# Fitting a minibinder to a strand and a helix

The target, a G domain-containing protein from Pasteurellaceae, poses two chemical problems side by side. A strand offers backbone groups that need precisely aligned hydrogen-bond partners, while a neighbouring helix mixes greasy side chains with serines and lysines. An 89-residue minibinder meets them mainly with its fourth strand and first helix. All structures and binding effects here come from computer prediction, not laboratory measurement.

Target sequence: MKKVIIGFYGAANNGKTNSLNELINFFDHSKNPNNFSNKDKLECFDYNGIKLGITTDGDYKETISQNIQTLIKKKCDIIVTACRTKGETHDAINSYKKDYDIHYITCPYLYGVEGSQPNEEKLKKLYFSSAVFVKSYIDQLLK

Starting binder: MSVTVELEKDENGIEYLAKLIEDREDGRVKIEIIVSKDGEVVINTGFSIPADASPEEIVYLRLKGLLEEGIIFGIKNVEKLVEKFKEAR

Predicted complex (target, then binder):
Amino acid sequence: MKKVIIGFYGAANNGKTNSLNELINFFDHSKNPNNFSNKDKLECFDYNGIKLGITTDGDYKETISQNIQTLIKKKCDIIVTACRTKGETHDAINSYKKDYDIHYITCPYLYGVEGSQPNEEKLKKLYFSSAVFVKSYIDQLLK
Amino acid sequence: MSVTVELEKDENGIEYLAKLIEDREDGRVKIEIIVSKDGEVVINTGFSIPADASPEEIVYLRLKGLLEEGIIFGIKNVEKLVEKFKEAR
Repeated sequence: MKKVIIGFYGAANNGKTNSLNELINFFDHSKNPNNFSNKDKLECFDYNGIKLGITTDGDYKETISQNIQTLIKKKCDIIVTACRTKGETHDAINSYKKDYDIHYITCPYLYGVEGSQPNEEKLKKLYFSSAVFVKSYIDQLLK
Repeated sequence: MSVTVELEKDENGIEYLAKLIEDREDGRVKIEIIVSKDGEVVINTGFSIPADASPEEIVYLRLKGLLEEGIIFGIKNVEKLVEKFKEAR
């Protein structure tokens, strides 16, 4: 299986961390106490014969580069990282294109009605749906 | 090149638009999914994947997930919607 980096991108406060925390929950069978923290996470899991890395801190290229290198050192075959919609964080991820297939998935944007904020219950379901989608996407890569 | 497909418009005024854009410089396919109600965008999501991937399967997985979580509704058969996208491509 070719190695993959998935950039999960969106604007600040667009639900990237919430969605990727939901994704981490699908793989964390140990109930790791760090998953109760609101701090940014970097986790590596054994899943279906591969190593899967997930990192939630995606605002700055330096942080993304450090986290990707950490997950590479842990021999992750698939890396999921938050990032911004474009700019330097995409450049950092794209720099690995020689050795990795680079994929991007939007953090979905839910619009409010006539300037109102989106419904919070619907946002929570969207975060969960996004995590389910990313997991299913990973499963397709493994087939 | 780009291909735009309106996947479904239901009786409640909900529309699903999938747009596929090939980026030959990067060897990528960009897919944009837009869900609208009464002409106003409700959800915008998408993917940018290698050109040799199966965009139809990825669209299916995303739409099915949105429907199963009750974020969108009115789609009777996601497979038929994806077949329209595949045929238009």

Tyr9 and all residues numbered above 100 belong to the target; the others named belong to the binder. Each candidate is made from, and compared with, the parent, meaning the best design so far.

## The helix face and the pairing strand

Problem: Helix residue Leu61 lies against Phe133, Ser136 and Gln140. Does phenylalanine in place of Leu61 affect binding?

Solution: It seems to: predicted binding weakens sharply. The ring keeps only Gln140, and Asn44 loses its backbone bond to Tyr109. The rigid ring may not fit the leucine's space.

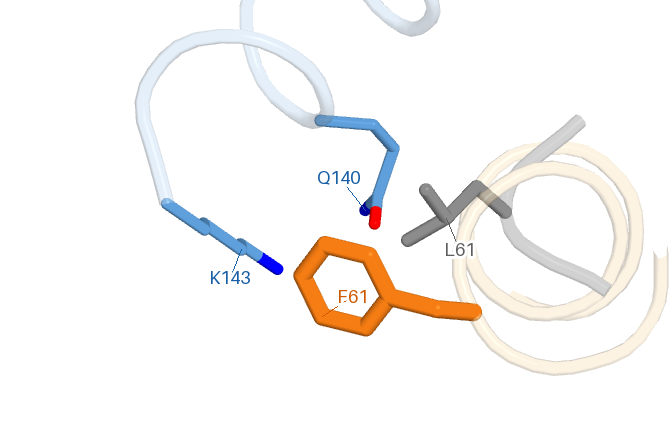
Phenylalanine in place of Leu61 near Gln140 and Lys143, with the old binder overlaid on the new pose; old side chains are gray, new ones orange and target residues blue. Throughout, dashed lines are the polar contacts of just the one model drawn; the description keeps to bonds found in a majority of the models.

Problem: On the strand, Phe47 touches Ile105 and Phe133, while Ser48 pairs with and rests against Tyr104. Do methionine in place of Phe47 and asparagine in place of Ser48 make a stronger or weaker binder?

Solution: Stronger, by prediction, and this becomes the parent. Asn48 keeps the Tyr104 contacts, Met47 only grazes its neighbours, and several other contacts disappear, so the contacts do not explain the gain.

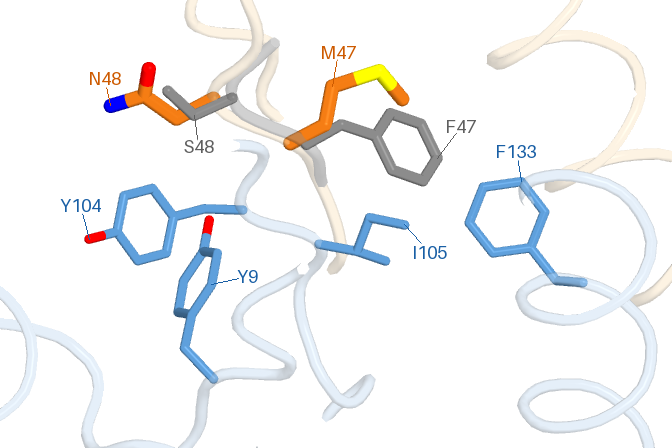
Methionine in place of Phe47 and asparagine in place of Ser48, with Tyr9, Tyr104, Ile105 and Phe133.

Problem: Pro50 ends the strand against His103, and the backbone of helix residue Gly65 hydrogen-bonds to Ser129. How does a candidate fare with histidine in place of Pro50 and threonine in place of Gly65?

Solution: It fares far worse in the model. His50 still meets His103, while Thr65 reaches Val132 but loses the Ser129 bond. Either replacement could be responsible.

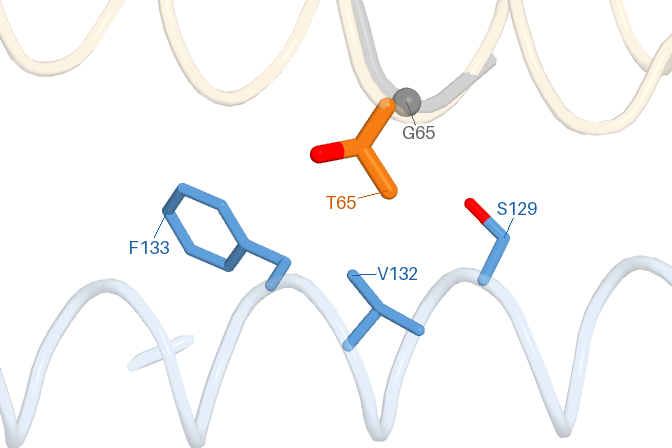
Threonine in place of Gly65, with Ser129, Val132 and Phe133.

Problem: Suppose you could order glutamine in place of Gly65 alone, at that same Ser129 contact. Would it bind better or worse?

Solution: Worse; predicted binding drops. Gln65 touches Val132 and Phe133 and hydrogen-bonds to Ser136 and the Phe133 backbone, but gives up Ser129. A long side chain may crowd the two helices.

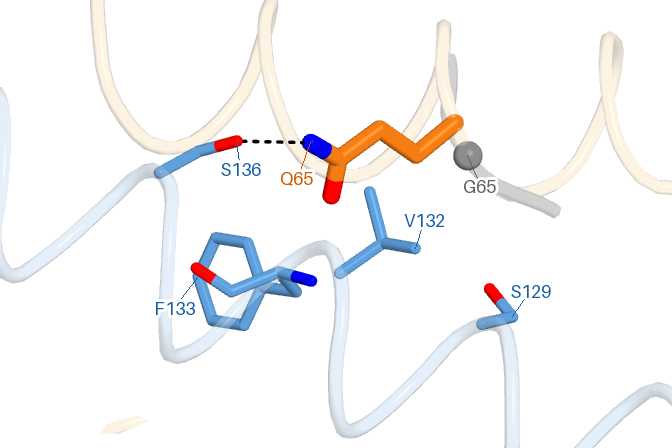
Glutamine in place of Gly65, with Ser129, Val132, Phe133 and Ser136.

## The margins of the interface

Problem: Arg28, on the third strand, hydrogen-bonds to the Ile102 backbone; Ile43, on the fourth, brushes Tyr109, Tyr111 and Leu126. Would you agree that phenylalanine in place of Arg28 and valine in place of Ile43 improve binding?

Solution: Disagree; modelled binding is much weaker. Val43 remains loosely engaged, and Phe28, whose side chain cannot donate that bond, hardly reaches Ile102. The lost bond is a plausible but unisolated cause.

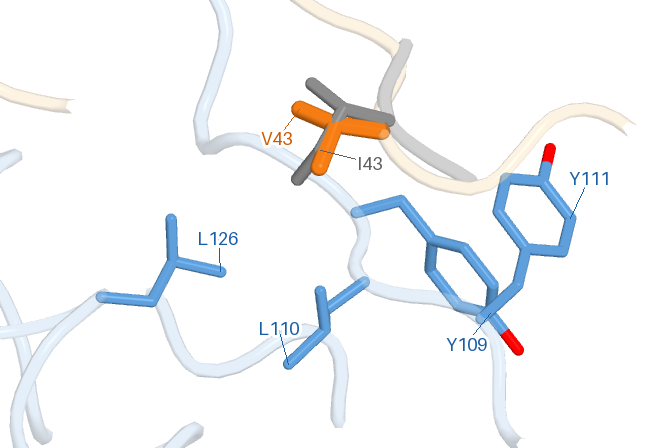
Valine in place of Ile43, with Tyr109, Leu110, Tyr111 and Leu126.

Problem: Pro50 touches His103, and helix residue Glu69 lies along Phe128 and Ser129. Do alanine in place of Pro50 and aspartate in place of Glu69 affect binding?

Solution: They seem to: predicted binding falls steeply. Ala50 scarcely meets His103. Asp69 hydrogen-bonds to Ser129 but misses Phe128, and Gly65 loses its Ser129 bond. Both side chains may be too small.

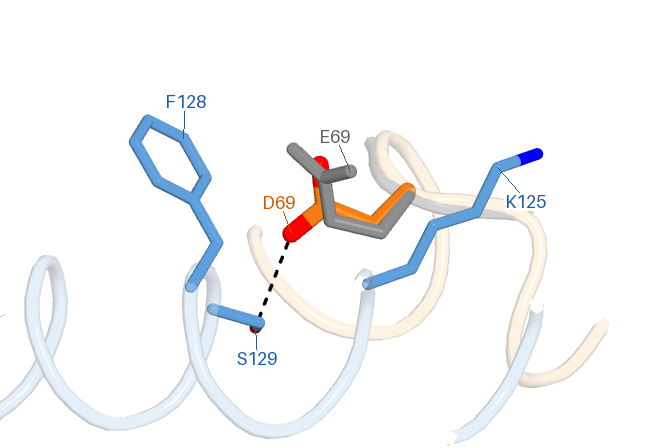
Aspartate in place of Glu69, with Lys125, Phe128 and Ser129.

Problem: Ile71, in the loop after the helix, touches Leu126. Does leucine in place of Ile71 give a stronger or weaker binder?

Solution: Stronger in the model, making it the parent. Leu71 reaches Lys122 and Lys125 as well as Leu126, and Arg62 regains a bond to the Ser129 backbone. Branching farther from the backbone probably helps leucine meet the lysines' hydrocarbon stems.

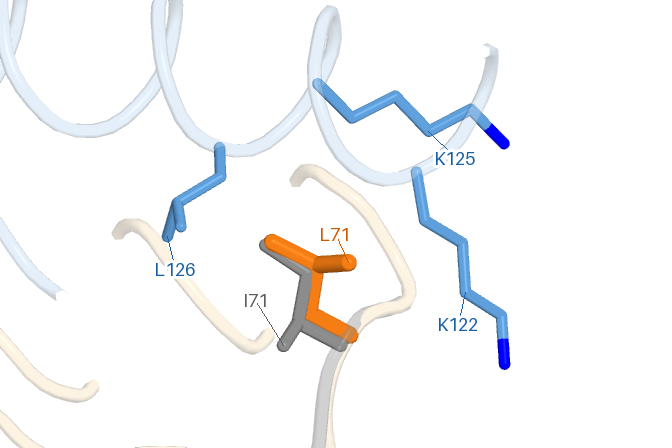
Leucine in place of Ile71, with Lys122, Lys125 and Leu126.

Problem: On the strand, Val42 pairs with the Tyr111 backbone, and Ile49 skims His103, Tyr104 and Tyr137. How do tyrosine in place of Val42 and leucine in place of Ile49 fare?

Solution: About equally, by prediction, so the parent stays. Tyr42 adds Leu110 and Leu49 settles against Tyr137. Those gains may be offset as Arg62 and Gly65 lose bonds to Ser129 and Lys37 nears the like-charged Lys122.

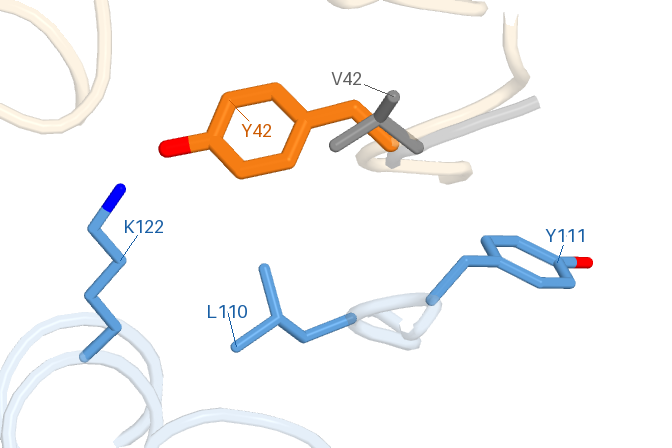
Tyrosine in place of Val42, with Leu110, Tyr111 and Lys122.

Problem: Leu71 covers Lys122, Lys125 and Leu126. If you ordered asparagine in place of Leu71, would it bind better or worse?

Solution: Worse; expected binding declines. Asn71 only brushes Lys125, and Arg62 loses its bonds to Ser129 and Ser130. A polar amide probably suits this greasy patch poorly.

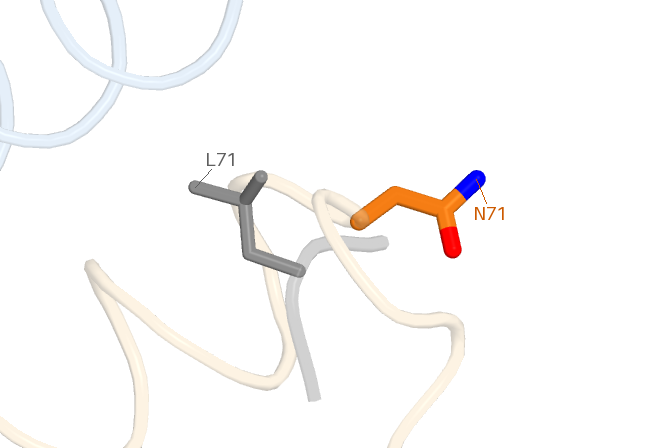
Asparagine in place of Leu71, with the old binder overlaid on the new pose and no target residue near enough to draw.

## The middle of the strand and its neighbouring helix

Problem: Gly46 and Asn48 pair with the backbones of Thr106 and Tyr104, respectively. Would you agree that aspartate in place of Gly46 and serine in place of Asn48 make a better binder?

Solution: Disagree; it is predicted to bind far worse. Both pairings persist, and Asp46 hydrogen-bonds to Tyr9. Partly burying a charge may be costly, though the return to Ser48 could also contribute.

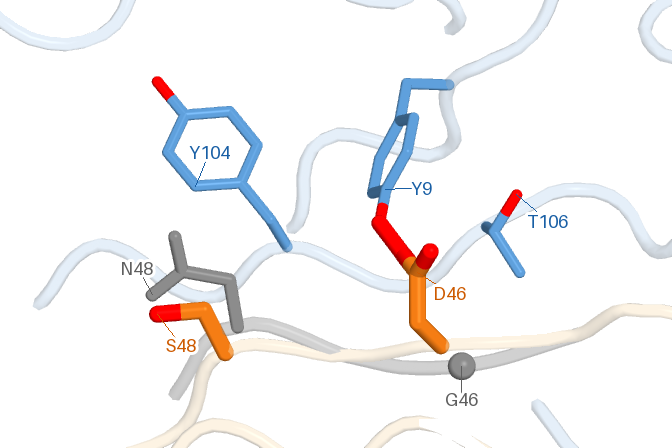
Aspartate in place of Gly46 and serine in place of Asn48, with Tyr9, Tyr104 and Thr106.

Problem: Asn44 pairs with Tyr109, and Gly65 bonds to Ser129. Do threonine in place of Asn44 and threonine in place of Gly65 affect binding?

Solution: They don't appear to in the model, and neither is kept. Both bonds survive. Thr44 adds Tyr111, and Thr65 adds Val132, Phe133 and a side-chain bond to Ser129, while Arg62 loses Ser130. Threonine's tolerance here casts suspicion on His50 in the earlier pair.

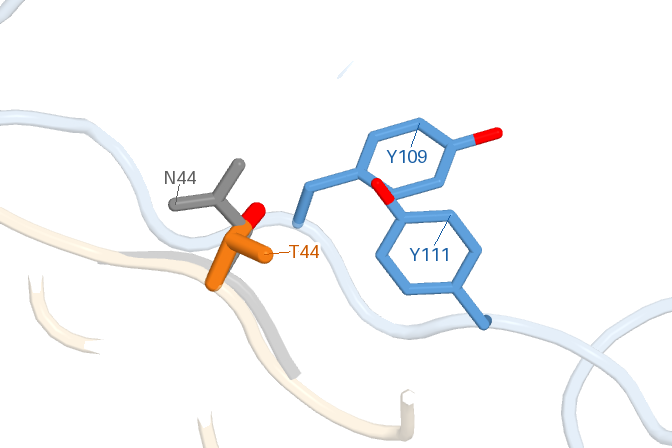
Threonine in place of Asn44, with Tyr109 and Tyr111.

## The helix at position 69

Problem: Glu69 now touches Lys125, Phe128 and Ser129. Does arginine in place of Glu69 yield a stronger or weaker binder?

Solution: Much weaker, by prediction. Arg69 keeps Phe128 and Ser129 but leaves Lys125, plausibly because the positive charges repel.

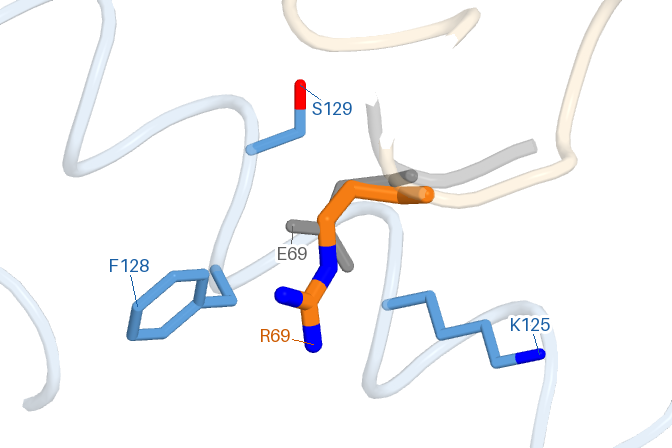
Arginine in place of Glu69, with Lys125, Phe128 and Ser129.

Problem: Against those same residues, how does alanine in place of Glu69 fare?

Solution: Far worse in the model. Ala69 just skims Lys125 and Ser129. Since alanine is uncharged, repulsion cannot be the whole story; glutamate's reach or negative charge probably helps.

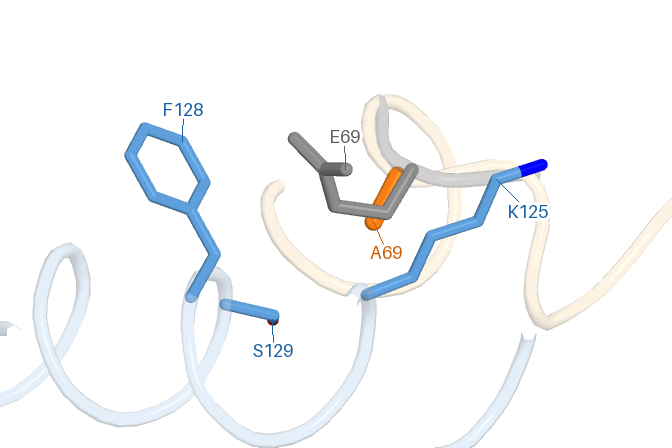
Alanine in place of Glu69, with Lys125, Phe128 and Ser129.

Problem: Pro50 meets His103, and Glu69 spans its usual patch. Would you order asparagine in place of Pro50 with asparagine in place of Glu69?

Solution: No; predicted binding drops heavily. Asn50 grazes Asp101 and His103, and Asn69 keeps only Ser129. This fits a need for glutamate, leaving proline's contribution uncertain.

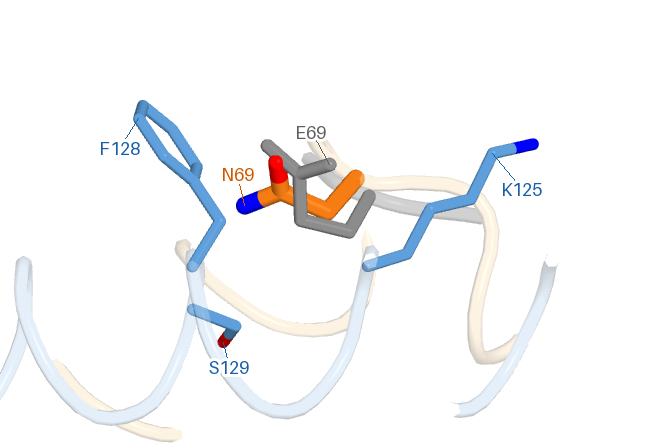
Asparagine in place of Glu69, with Lys125, Phe128 and Ser129.

## Where strand and helix approach the target

Problem: Gly46 bonds to Thr106, and Gly65 to Ser129. Would you agree that serine in place of Gly46 and alanine in place of Gly65 improve binding?

Solution: Agree; predicted binding improves, and this becomes the parent. Ser46 keeps the strand pairing and hydrogen-bonds to Tyr9 without introducing charge. Ala65 keeps Ser129 and adds Val132 and Phe133, while Leu66's backbone also bonds to Ser129. Small additions probably fill space without crowding, though neither is tested alone.

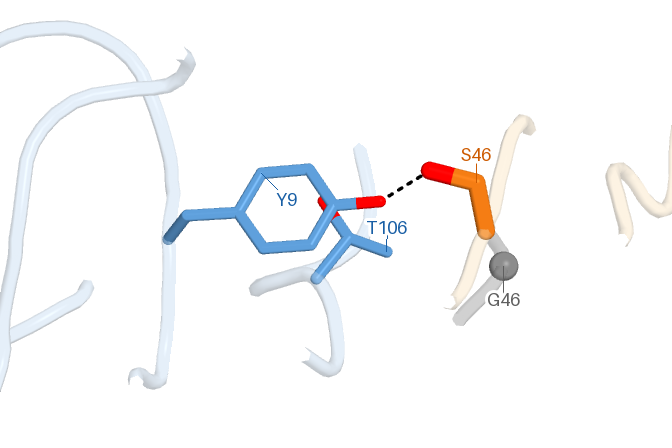
Serine in place of Gly46, with Tyr9 and Thr106.

Problem: Loop residue Ala53 brushes His103 and Tyr137; Ala65 meets Ser129, Val132 and Phe133. Do threonine in place of Ala53 and glutamate in place of Ala65 affect binding?

Solution: They seem to: modelled binding weakens. Thr53 rests against Tyr137 and Glu65 keeps alanine's contacts, but Leu66 loses its Ser129 bond. Charge beside hydrophobic residues may be costly, although Thr53 could share the blame.

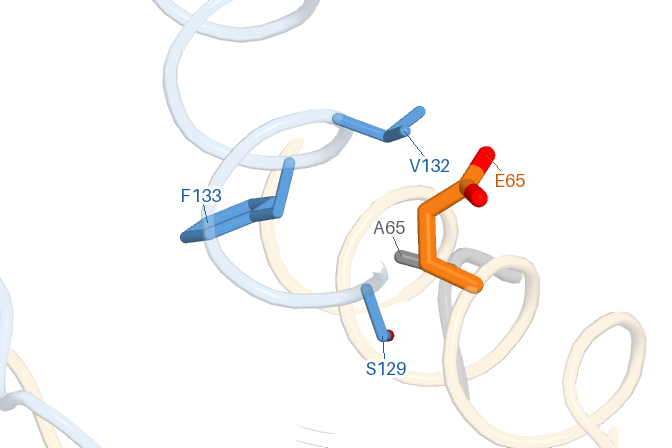
Glutamate in place of Ala65, with Ser129, Val132 and Phe133.

## What this target wants

The best design carries Ser46, Met47, Asn48, Ala65 and Leu71. It is predicted to bind far better than the starting binder, with a confidently modelled interface.

Final binder: MSVTVELEKDENGIEYLAKLIEDREDGRVKIEIIVSKDGEVVINTSMNIPADASPEEIVYLRLKALLEEGLIFGIKNVEKLVEKFKEAR

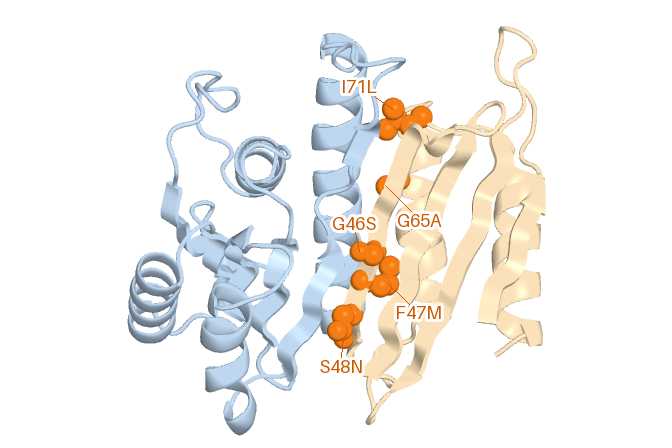
The final complex, with the target pale blue, the binder pale orange and side chains that differ from the start as orange spheres.

The predictions favor a binder strand whose positions 42, 44, 46 and 48 pair with the target's Tyr111, Tyr109, Thr106 and Tyr104. Small, neutral serine at 46 and the Met47–Asn48 combination suit it. Arg28 and Pro50 seem worth keeping, though neither is tested alone.

On the helix, the predictions favor hydrophobic Ile58 and Leu61 against Phe133, Arg62 bonding to Ser129, a small residue such as alanine at 65, and glutamate at 69 beside Lys125 and Phe128. The following loop does best with leucine at 71, against Lys125 and Leu126.

They disfavor phenylalanine at 61, long polar side chains at 65, shorter or positive ones at 69, asparagine at 71 and, less certainly, aspartate at 46. Extra contacts alone do not ensure better predicted binding.